# A helical minibinder against a reverse transcriptase-like protein

The starting design was a 90-residue minibinder that laid its second and third helices across a largely helical face of a reverse transcriptase-like protein from Bacteria candidate phyla.

Target sequence: MVLYTDGGARGNPGPAAVGAVAYDAAGKELFRLSKYIGETTNNVAEYRAVVVGLEALKKRLGLRKTKEAEVEVRLDSELVARQLNGAYQVKEEHLWPWFMRVHNLRVAMFPRLCFTHIPRAQNAQADALVNAALDAQDAVGR

Starting binder sequence: HHHHFSPEDLEKMKEAKKNLAELLAKSEKIEKILEEKGSSEKIKSVYKQAKTVLKNLEQEINEAMPEDLQLKIKNVQELAKILKQFVDSQ

A model of the two together, with the target as the first chain:
Amino acid sequence: MVLYTDGGARGNPGPAAVGAVAYDAAGKELFRLSKYIGETTNNVAEYRAVVVGLEALKKRLGLRKTKEAEVEVRLDSELVARQLNGAYQVKEEHLWPWFMRVHNLRVAMFPRLCFTHIPRAQNAQADALVNAALDAQDAVGR
Amino acid sequence: HHHHFSPEDLEKMKEAKKNLAELLAKSEKIEKILEEKGSSEKIKSVYKQAKTVLKNLEQEINEAMPEDLQLKIKNVQELAKILKQFVDSQ
């Protein structure tokens, strides 16, 4: 199955949101979500999108199916994908809590997890969900 | 199914467990230092999470079946490399 994630901020730091879309092995959409996450950086938002997406996938499938499933997380951040794959070190301490949460989920619930960097054009649905959450937050005011 | 590991697989398991034990011991020393120092709860929480990941990885190797071993060894090697940065940064 495939999980598309995107996270972004308007400003770095600035108002930030996450978006995720999941598909089963047959290509059927399992869920989509968008969520405003407050003010943070682009890289923190990218990591939080992975966490939120995996937590939603666990909730949708339940523990047994998550442990059996092969899950590919697709994201358009090369930095975050390479950090999660162990190709790059994570030297920025503010990323460590989120990085650690992803790997805790990996070990506990998703033993067949991989992360794939994709071009931004191939992540359009997740990107649109991020923008929708940010636009909705702007309309609320404040 | 028989739980038979090849000699090569047994050696890989021993090496992976040794690396995890070294990181775990170092992480425990750092936790003690952070407690004595009165470090922030955020910093202590990150090191607690790292220790939990290391313990879970060790358990995954201990419970591995031959057909799953290569995947589990790969995951241990990747995460041990990543977690070494935490442990060595203190």
């Amino acid at each position: 199955m495939v999980l598309y994630t995107d996270g972004g901020a308007r400003g770095n730091p600035g108002p930030a949101a996450v978006g995720a879309v999941a598909y089963d092995a047959a290509g059927k959409e399992l869920f989509r979500l968008s969520k405003y996450i407050g003010e943070t950086t682009n890289n923190v938002a990218e990591y939080r999108a992975v966490v939120v997406g995996l937590e939603a996938l666990k909730k949708r499938l339940g523990l047994r199916k998550t442990k059996e499933a092969e899950v590919e997380v697709r994201l358009d951040s090369e930095l975050v994908a390479r950090q999660l794959n162990g190709a790059y070190q994570v030297k920025e301490e503010h990323l460590w809590p989120w990085f650690m949460r992803v790997h805790n989920l990996r070990v506990a619930m998703f033993p067949r997890l991989c992360f794939t960097h994709i071009p931004r054009a191939q992540n359009a649905q997740a990107d649109a969900l991020v923008n929708a959450a940010l636009d909705a937050q702007d309309a609320v005011g404040r | 199914h028989h739980h038979h590991f090849s000699p090569e697989d047994l050696e890989k398991m021993k090496e992976a467990k040794k690396n995890l034990a070294e990181l775990l011991a170092k992480s425990e020393k750092i936790e003690k230092i952070l407690e004595e120092k009165g470090s922030s709860e955020k910093i202590k929480s990150v090191y607690k999470q790292a220790k939990t990941v290391l313990k879970n990885l060790e358990q995954e190797i201990n419970e591995a079946m031959p057909e799953d071993l290569q995947l589990k060894i790969k995951n241990v090697q990747e995460l041990a490399k990543i977690l070494k940065q935490f442990v060595d940064s203190q």

Along binder helix 2, V46, A50, V53 and L57 followed the target surface from W96 to V107. On helix 3, L79, I82, L83 and F86 covered a patch including target W96, F99, M100 and H103, while binder E78 formed a salt bridge with target R106. All structures and effects on binding were computational predictions, not measurements. Each mutant was built on the best design so far, called the parent sequence, and compared with it.

## Helix 2 and the surface around target M100

The first mutant changed K to E at position 42, which had no steady contact, and Q to L at position 49, which grazed target P97 and M100. Against the target, the pair made for a far better predicted binder and became the parent sequence. Binder E42 now met target P97, and L49 lay against target M100 and R101. Added nonpolar contact and a more suitable charge near R101 may both have helped.

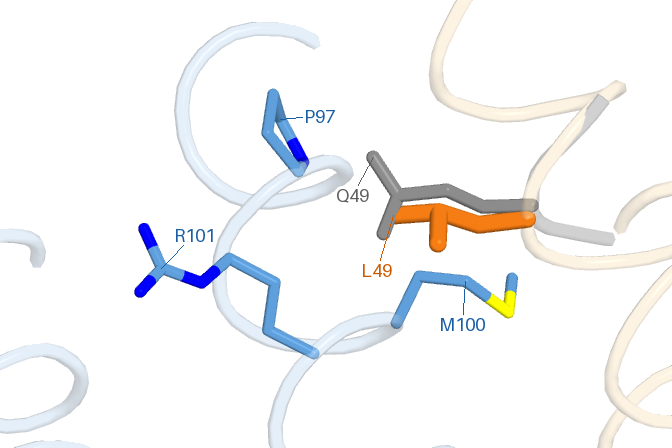
Q to L at position 49, with the old side chain gray, the new one orange, and target P97, M100 and R101 blue. Each close-up shows one of several predicted models, with close polar atoms joined by dashes; the text follows the consensus of the predictions, so the two can differ.

Next came I to L at position 43, which touched target E93 and W96, and L to V at position 54, which had no regular partner. These left the modelled hold far looser than that of the parent sequence. Binder L43 met target W96 and P97, while Q85 lost its hydrogen bond to the backbone of target V90. The contacts did not reveal which mutation was responsible.

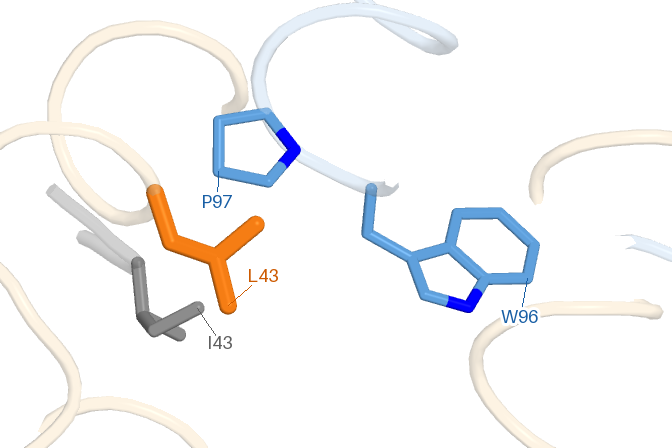
I to L at position 43 beside target W96 and P97, with the old binder laid onto the new pose.

One mutant combined V to F at position 53, L to F at 57, L to Q at 83 and F to Y at 86. The old residues touched, respectively, target N104, V107, M100 and the W96/F99/M100 patch. In short, the prediction was far worse. No reliable pose emerged, perhaps because bulk and polarity were added together to a closely fitted surface.

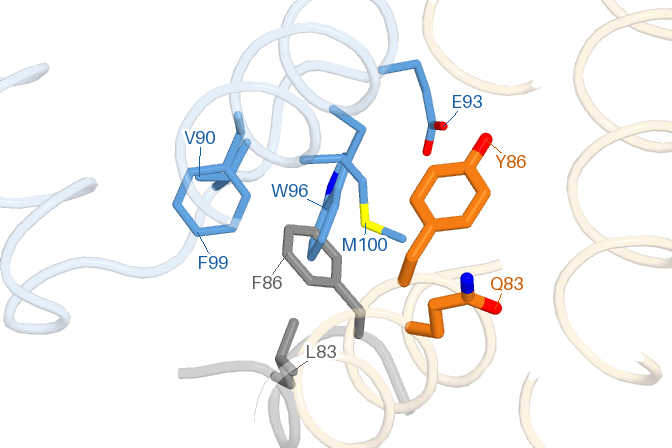
F to Y at position 86 and L to Q at 83, near target W96, F99 and M100.

V to F at position 53, beside target N104, was also paired with I to K at position 43, beside target E93 and W96. This made for a much poorer computed binder. The new ring reached target M100, H103 and N104, but binder K43 lost target W96 and binder A50 lost target M100, suggesting that existing packing had been disturbed.

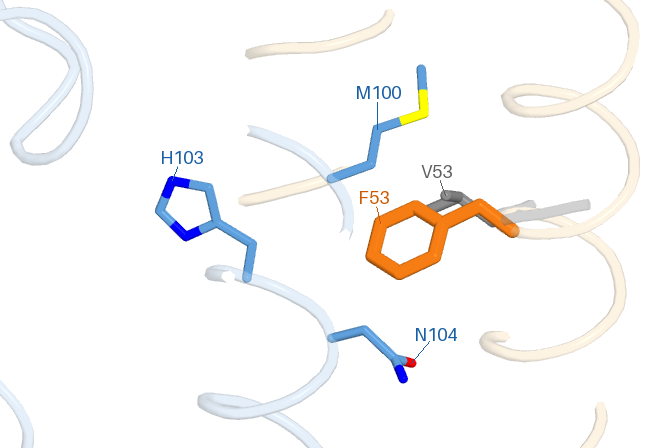
V to F at position 53 against target M100, H103 and N104, with the old binder laid onto the new pose.

## Helix 3 and the target loops

Q to M at position 85 and F to Q at 86 altered neighbors: the former touched target Q89 and bonded to the V90 backbone, and the latter covered target W96, F99 and M100. The predicted hold became far looser. Binder M85 rested on target Y88 and Q89, while Q86 took over the backbone bond but left target W96 and M100. That bond apparently could not offset the lost packing.

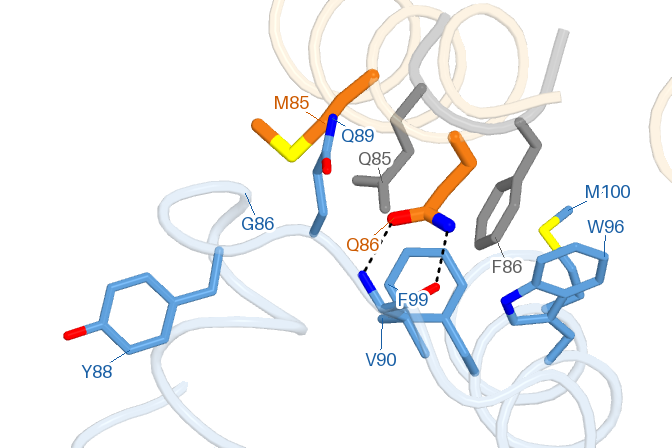
F to Q at position 86 and Q to M at 85, with target Y88, Q89, V90, W96 and F99.

L to R at position 49, which lay on target M100 and R101, accompanied N to W at position 75, which bonded to the backbone of target P111. The computed verdict was far worse. In a shifted pose, binder W75 met target H103 and R106, and the salt bridge from binder E78 disappeared. Binder R49 bonded to target N104 but sat close to R101, where like charges probably repelled.

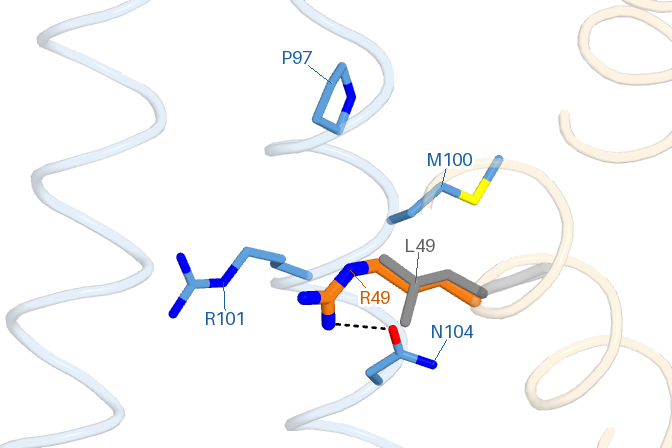
L to R at position 49 among target P97, M100, R101 and N104.

Another mutant changed Y to W at position 47, which skimmed target W96, and F to M at position 86, on target W96, F99 and M100. It made for a far worse predicted binder. Both replacements kept their partners, so the direct contacts explained little, although binder A50 lost target M100 and binder Q85 lost its backbone bond to target V90.

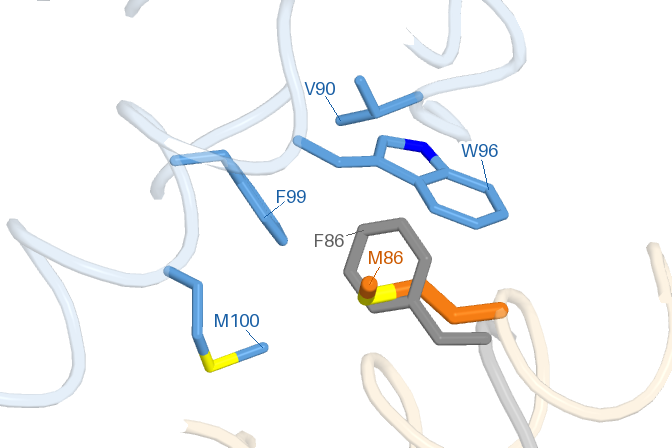
F to M at position 86 beside target V90, W96, F99 and M100.

I to S at position 82 and Q to S at 85 replaced one residue resting on target G86, F99 and H103 and another engaging target Q89 and V90. The expected hold was much weaker, and the binder could not be placed with confidence. Serine was plausibly too short to supply either the packing or the hydrogen bond.

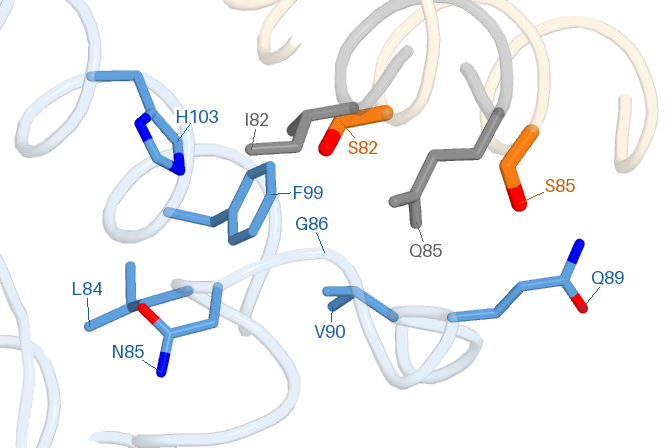
I to S at position 82 and Q to S at 85, laid onto the parent pose near target G86, Q89, V90, F99 and H103.

## The target face from W96 to V107

L to Q at position 57, which touched target V107, was combined with S to Y at position 89, which lacked a steady contact. In a word, the prediction was worse. Binder Q57 kept target V107, and Y89 only brushed target K91. The pose shifted, pairing binder E42 with target R101 but drawing binder L49 and A50 off target M100, possibly an unfavorable exchange.

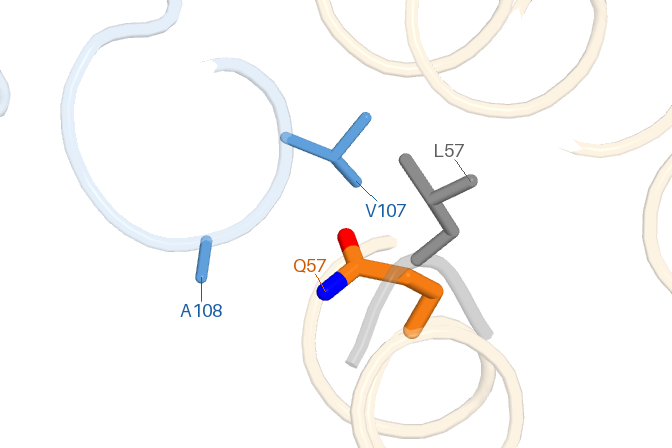
L to Q at position 57 near target V107 and A108, with the old binder laid onto the new pose.

The next mutant carried E to K at position 11, I to L at 43, Y to F at 47 and E to I at 78. Position 11 had no steady partner, 43 touched target E93 and W96, 47 grazed W96, and 78 formed the salt bridge with R106. Together these made for a better predicted binder, and all were carried forward. In a shifted pose, binder L43 met target W96 and P97, F47 covered target W96 and M100, and I78 lay against target R106, while K11 remained unengaged. Binder V46 gained target M100 and R101 and a backbone hydrogen bond to target N104. Better nonpolar seating was a likely reason, though no mutation could be credited alone.

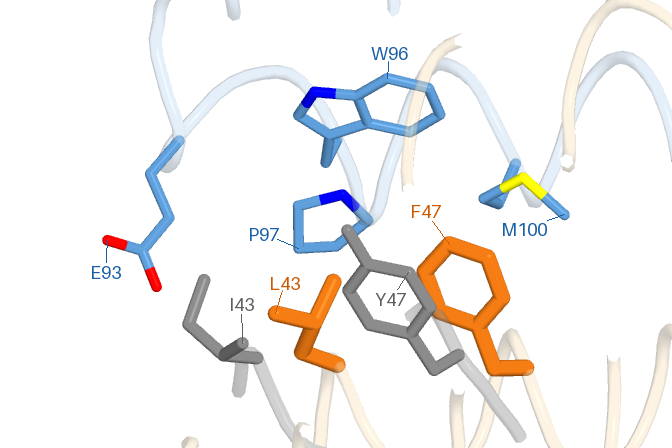
I to L at position 43 and Y to F at 47, with target E93, W96, P97 and M100.

In this parent sequence, binder E42 touched target P97 and formed a salt bridge with R101, while binder F47 covered target W96 and M100. Reverting both, E to K at position 42 and F to Y at 47, left the modelled hold far looser. The pose moved, with K42 keeping only target P97 and Y47 scarcely reaching target W96. Losing the charge pair and the ring packing probably both mattered.

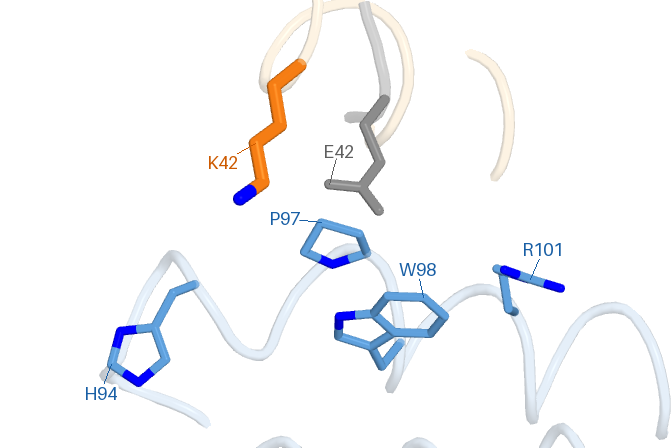
E to K at position 42 near target H94, P97, W98 and R101.

The same residues were then changed from E to Q at position 42 and F to L at 47, alongside L to R at 71, which touched target P111 and R112, and I to G at 78, which touched target R106. The computed result was far worse. No dependable pose was found, perhaps because both helices lost support at once.

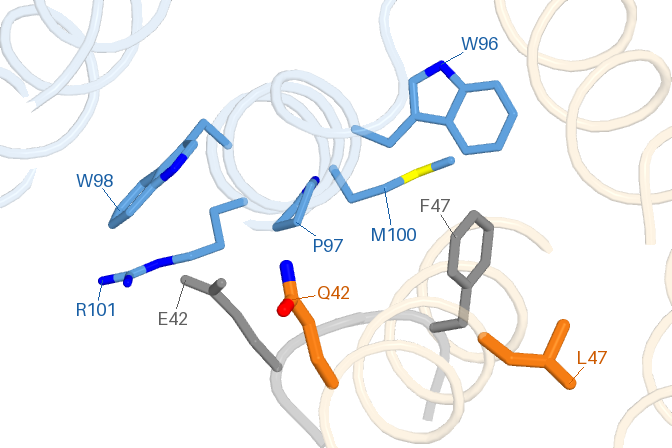
E to Q at position 42 and F to L at 47, beside target W96, P97, M100 and R101.

## The arginines at target positions 101, 106 and 112

L to Q at position 71 and I to Q at 78 put amides where aliphatic side chains had met target P111, R112 and R106. They made for a worse predicted binder. Both glutamines kept those contacts and added hydrogen bonds, to the target P111 backbone and R106 respectively. These bonds may not have repaid the cost of taking polar groups out of water.

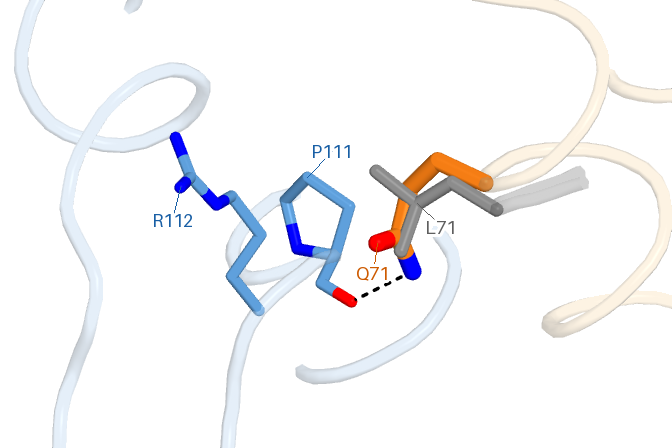
L to Q at position 71 against target P111 and R112.

E to D at position 42 shortened the partner of target R101, and A to I at 50 enlarged a residue that barely reached target M100 and N104. The predicted hold was far looser. Binder I50 met target M100, but the pose shifted, D42 had no lasting contact, and binder V46 left target M100 and R101. The branched isoleucine may have displaced the helix.

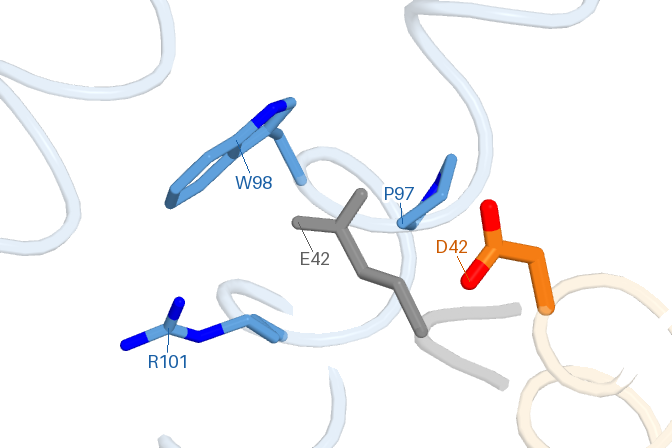
E to D at position 42 near target P97, W98 and R101.

E to Q at position 42, beside target P97 and R101, was next joined by I to E at 78, beside target R106. Put briefly, the prediction was far worse. The binder's placement became uncertain, suggesting that restoring an acid at 78 could not substitute for the one at 42.

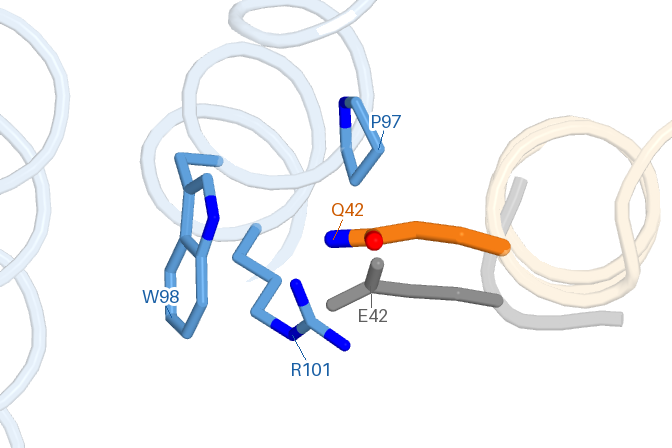
E to Q at position 42, laid onto the parent pose beside target P97, W98 and R101.

E to L at position 42 again altered the partner of target R101, now with V to L at 46, which nestled among target P97, M100 and R101 and bonded through its backbone to N104. This made for a much worse modelled binder, without a trustworthy pose. Lost charge pairing or crowding at 46 could have been responsible.

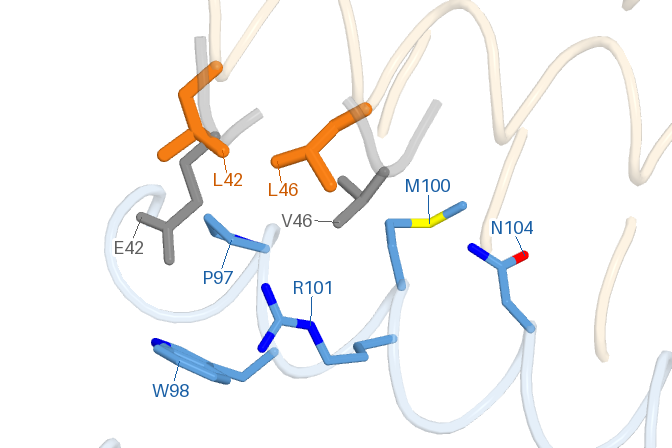
V to L at position 46 and E to L at 42, with target P97, M100, R101 and N104.

## Polar contacts and the surroundings of target W96

L to I at position 43, on target W96 and P97, came with Q to K at 85, which touched target Q89 and W96 and bonded to the V90 backbone. The computed hold was far looser. In a shifted pose, binder I43 met target E93 and W96, while K85 lay along target A87, Y88 and Q89 without that bond. Binder F47 also left target M100, so poorer seating may have contributed.

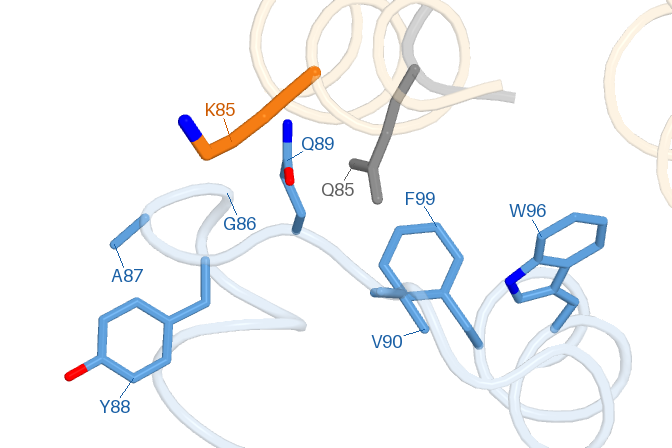
Q to K at position 85 near target A87, Y88, Q89, V90 and W96.

A to N at position 50, which grazed target M100 and N104, was paired with N to Q at 75, which touched target V107. In a word, the prediction was better, and this mutant became the parent sequence. Binder N50 rested on target M100 and hydrogen-bonded to N104, while Q75 kept target V107 and bonded to its backbone. Each longer side chain seemed to reach a polar partner without disturbing the pose.

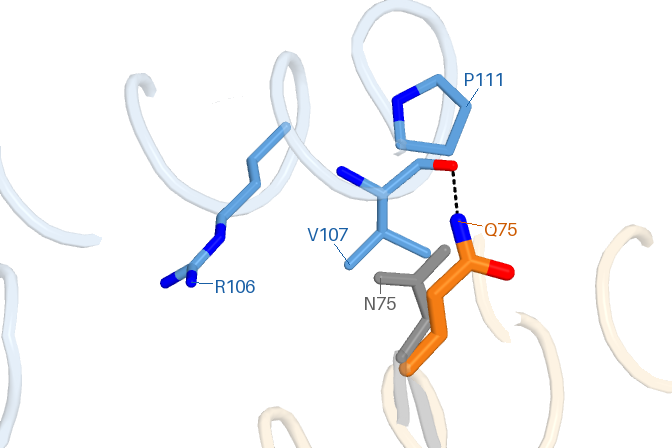
N to Q at position 75 beside target R106, V107 and P111.

A further mutant carried E to D at position 42, L to W at 43, L to A at 49 and Q to H at 85. On the target, position 42 had engaged P97 and R101; 43, E93, W96 and P97; 49, N104; and 85, Q89, V90 and W96. The set made for a far worse predicted binder. Binder D42 kept the salt bridge and W43 met target W96 and P97, but A49 hardly reached target N104 and H85 retained only target W96. Binder K81 also lost target G86, so weaker anchoring to that loop was a plausible cause.

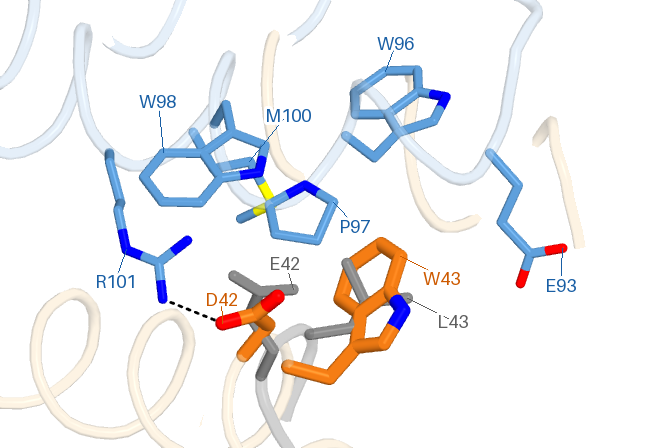
L to W at position 43 and E to D at 42, with target E93, W96, P97 and R101.

## The interface as a whole

The best design carried K to E at position 42, Q to L at 49, E to K at 11, I to L at 43, Y to F at 47, E to I at 78, A to N at 50 and N to Q at 75. It was predicted to bind far better than the starting design, with a confidently modelled interface.

Final binder sequence: HHHHFSPEDLKKMKEAKKNLAELLAKSEKIEKILEEKGSSEELKSVFKLNKTVLKNLEQEINEAMPEDLQLKIKQVQILAKILKQFVDSQ

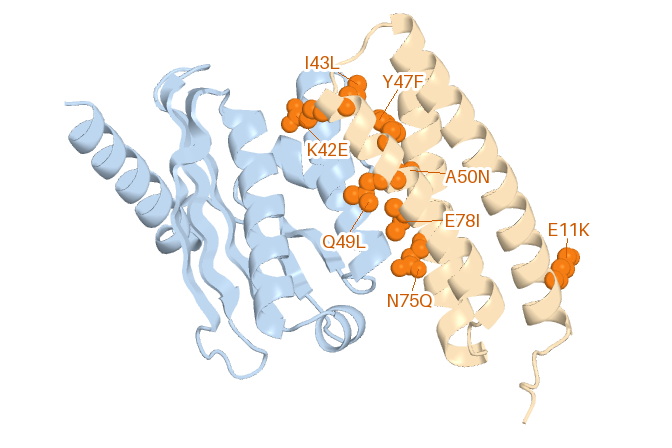
The final complex, with the target pale blue, the binder pale orange and side chains that differ from the start as orange spheres.

The predictions favored a nonpolar center over target W96, P97, F99 and M100, supplied by binder L43, V46, F47, I82 and F86. Around it, they favored glutamate at position 42 facing target R101, aliphatic side chains at 49, 71 and 78, and amides at 50, 75 and 85 that reached target N104 and the backbones of V107 and V90. Because mutations always came in groups, these preferences describe combinations more securely than single residues.

The predictions disfavored combinations that put positive charge near target R101, added bulky hydrophobic residues at binder positions 46, 50 or 53, or replaced binder E42, I82, Q85 or F86. Added hydrogen bonds accompanied improvement when the nonpolar side chains around them were kept, but not when they came from polar replacements for those side chains.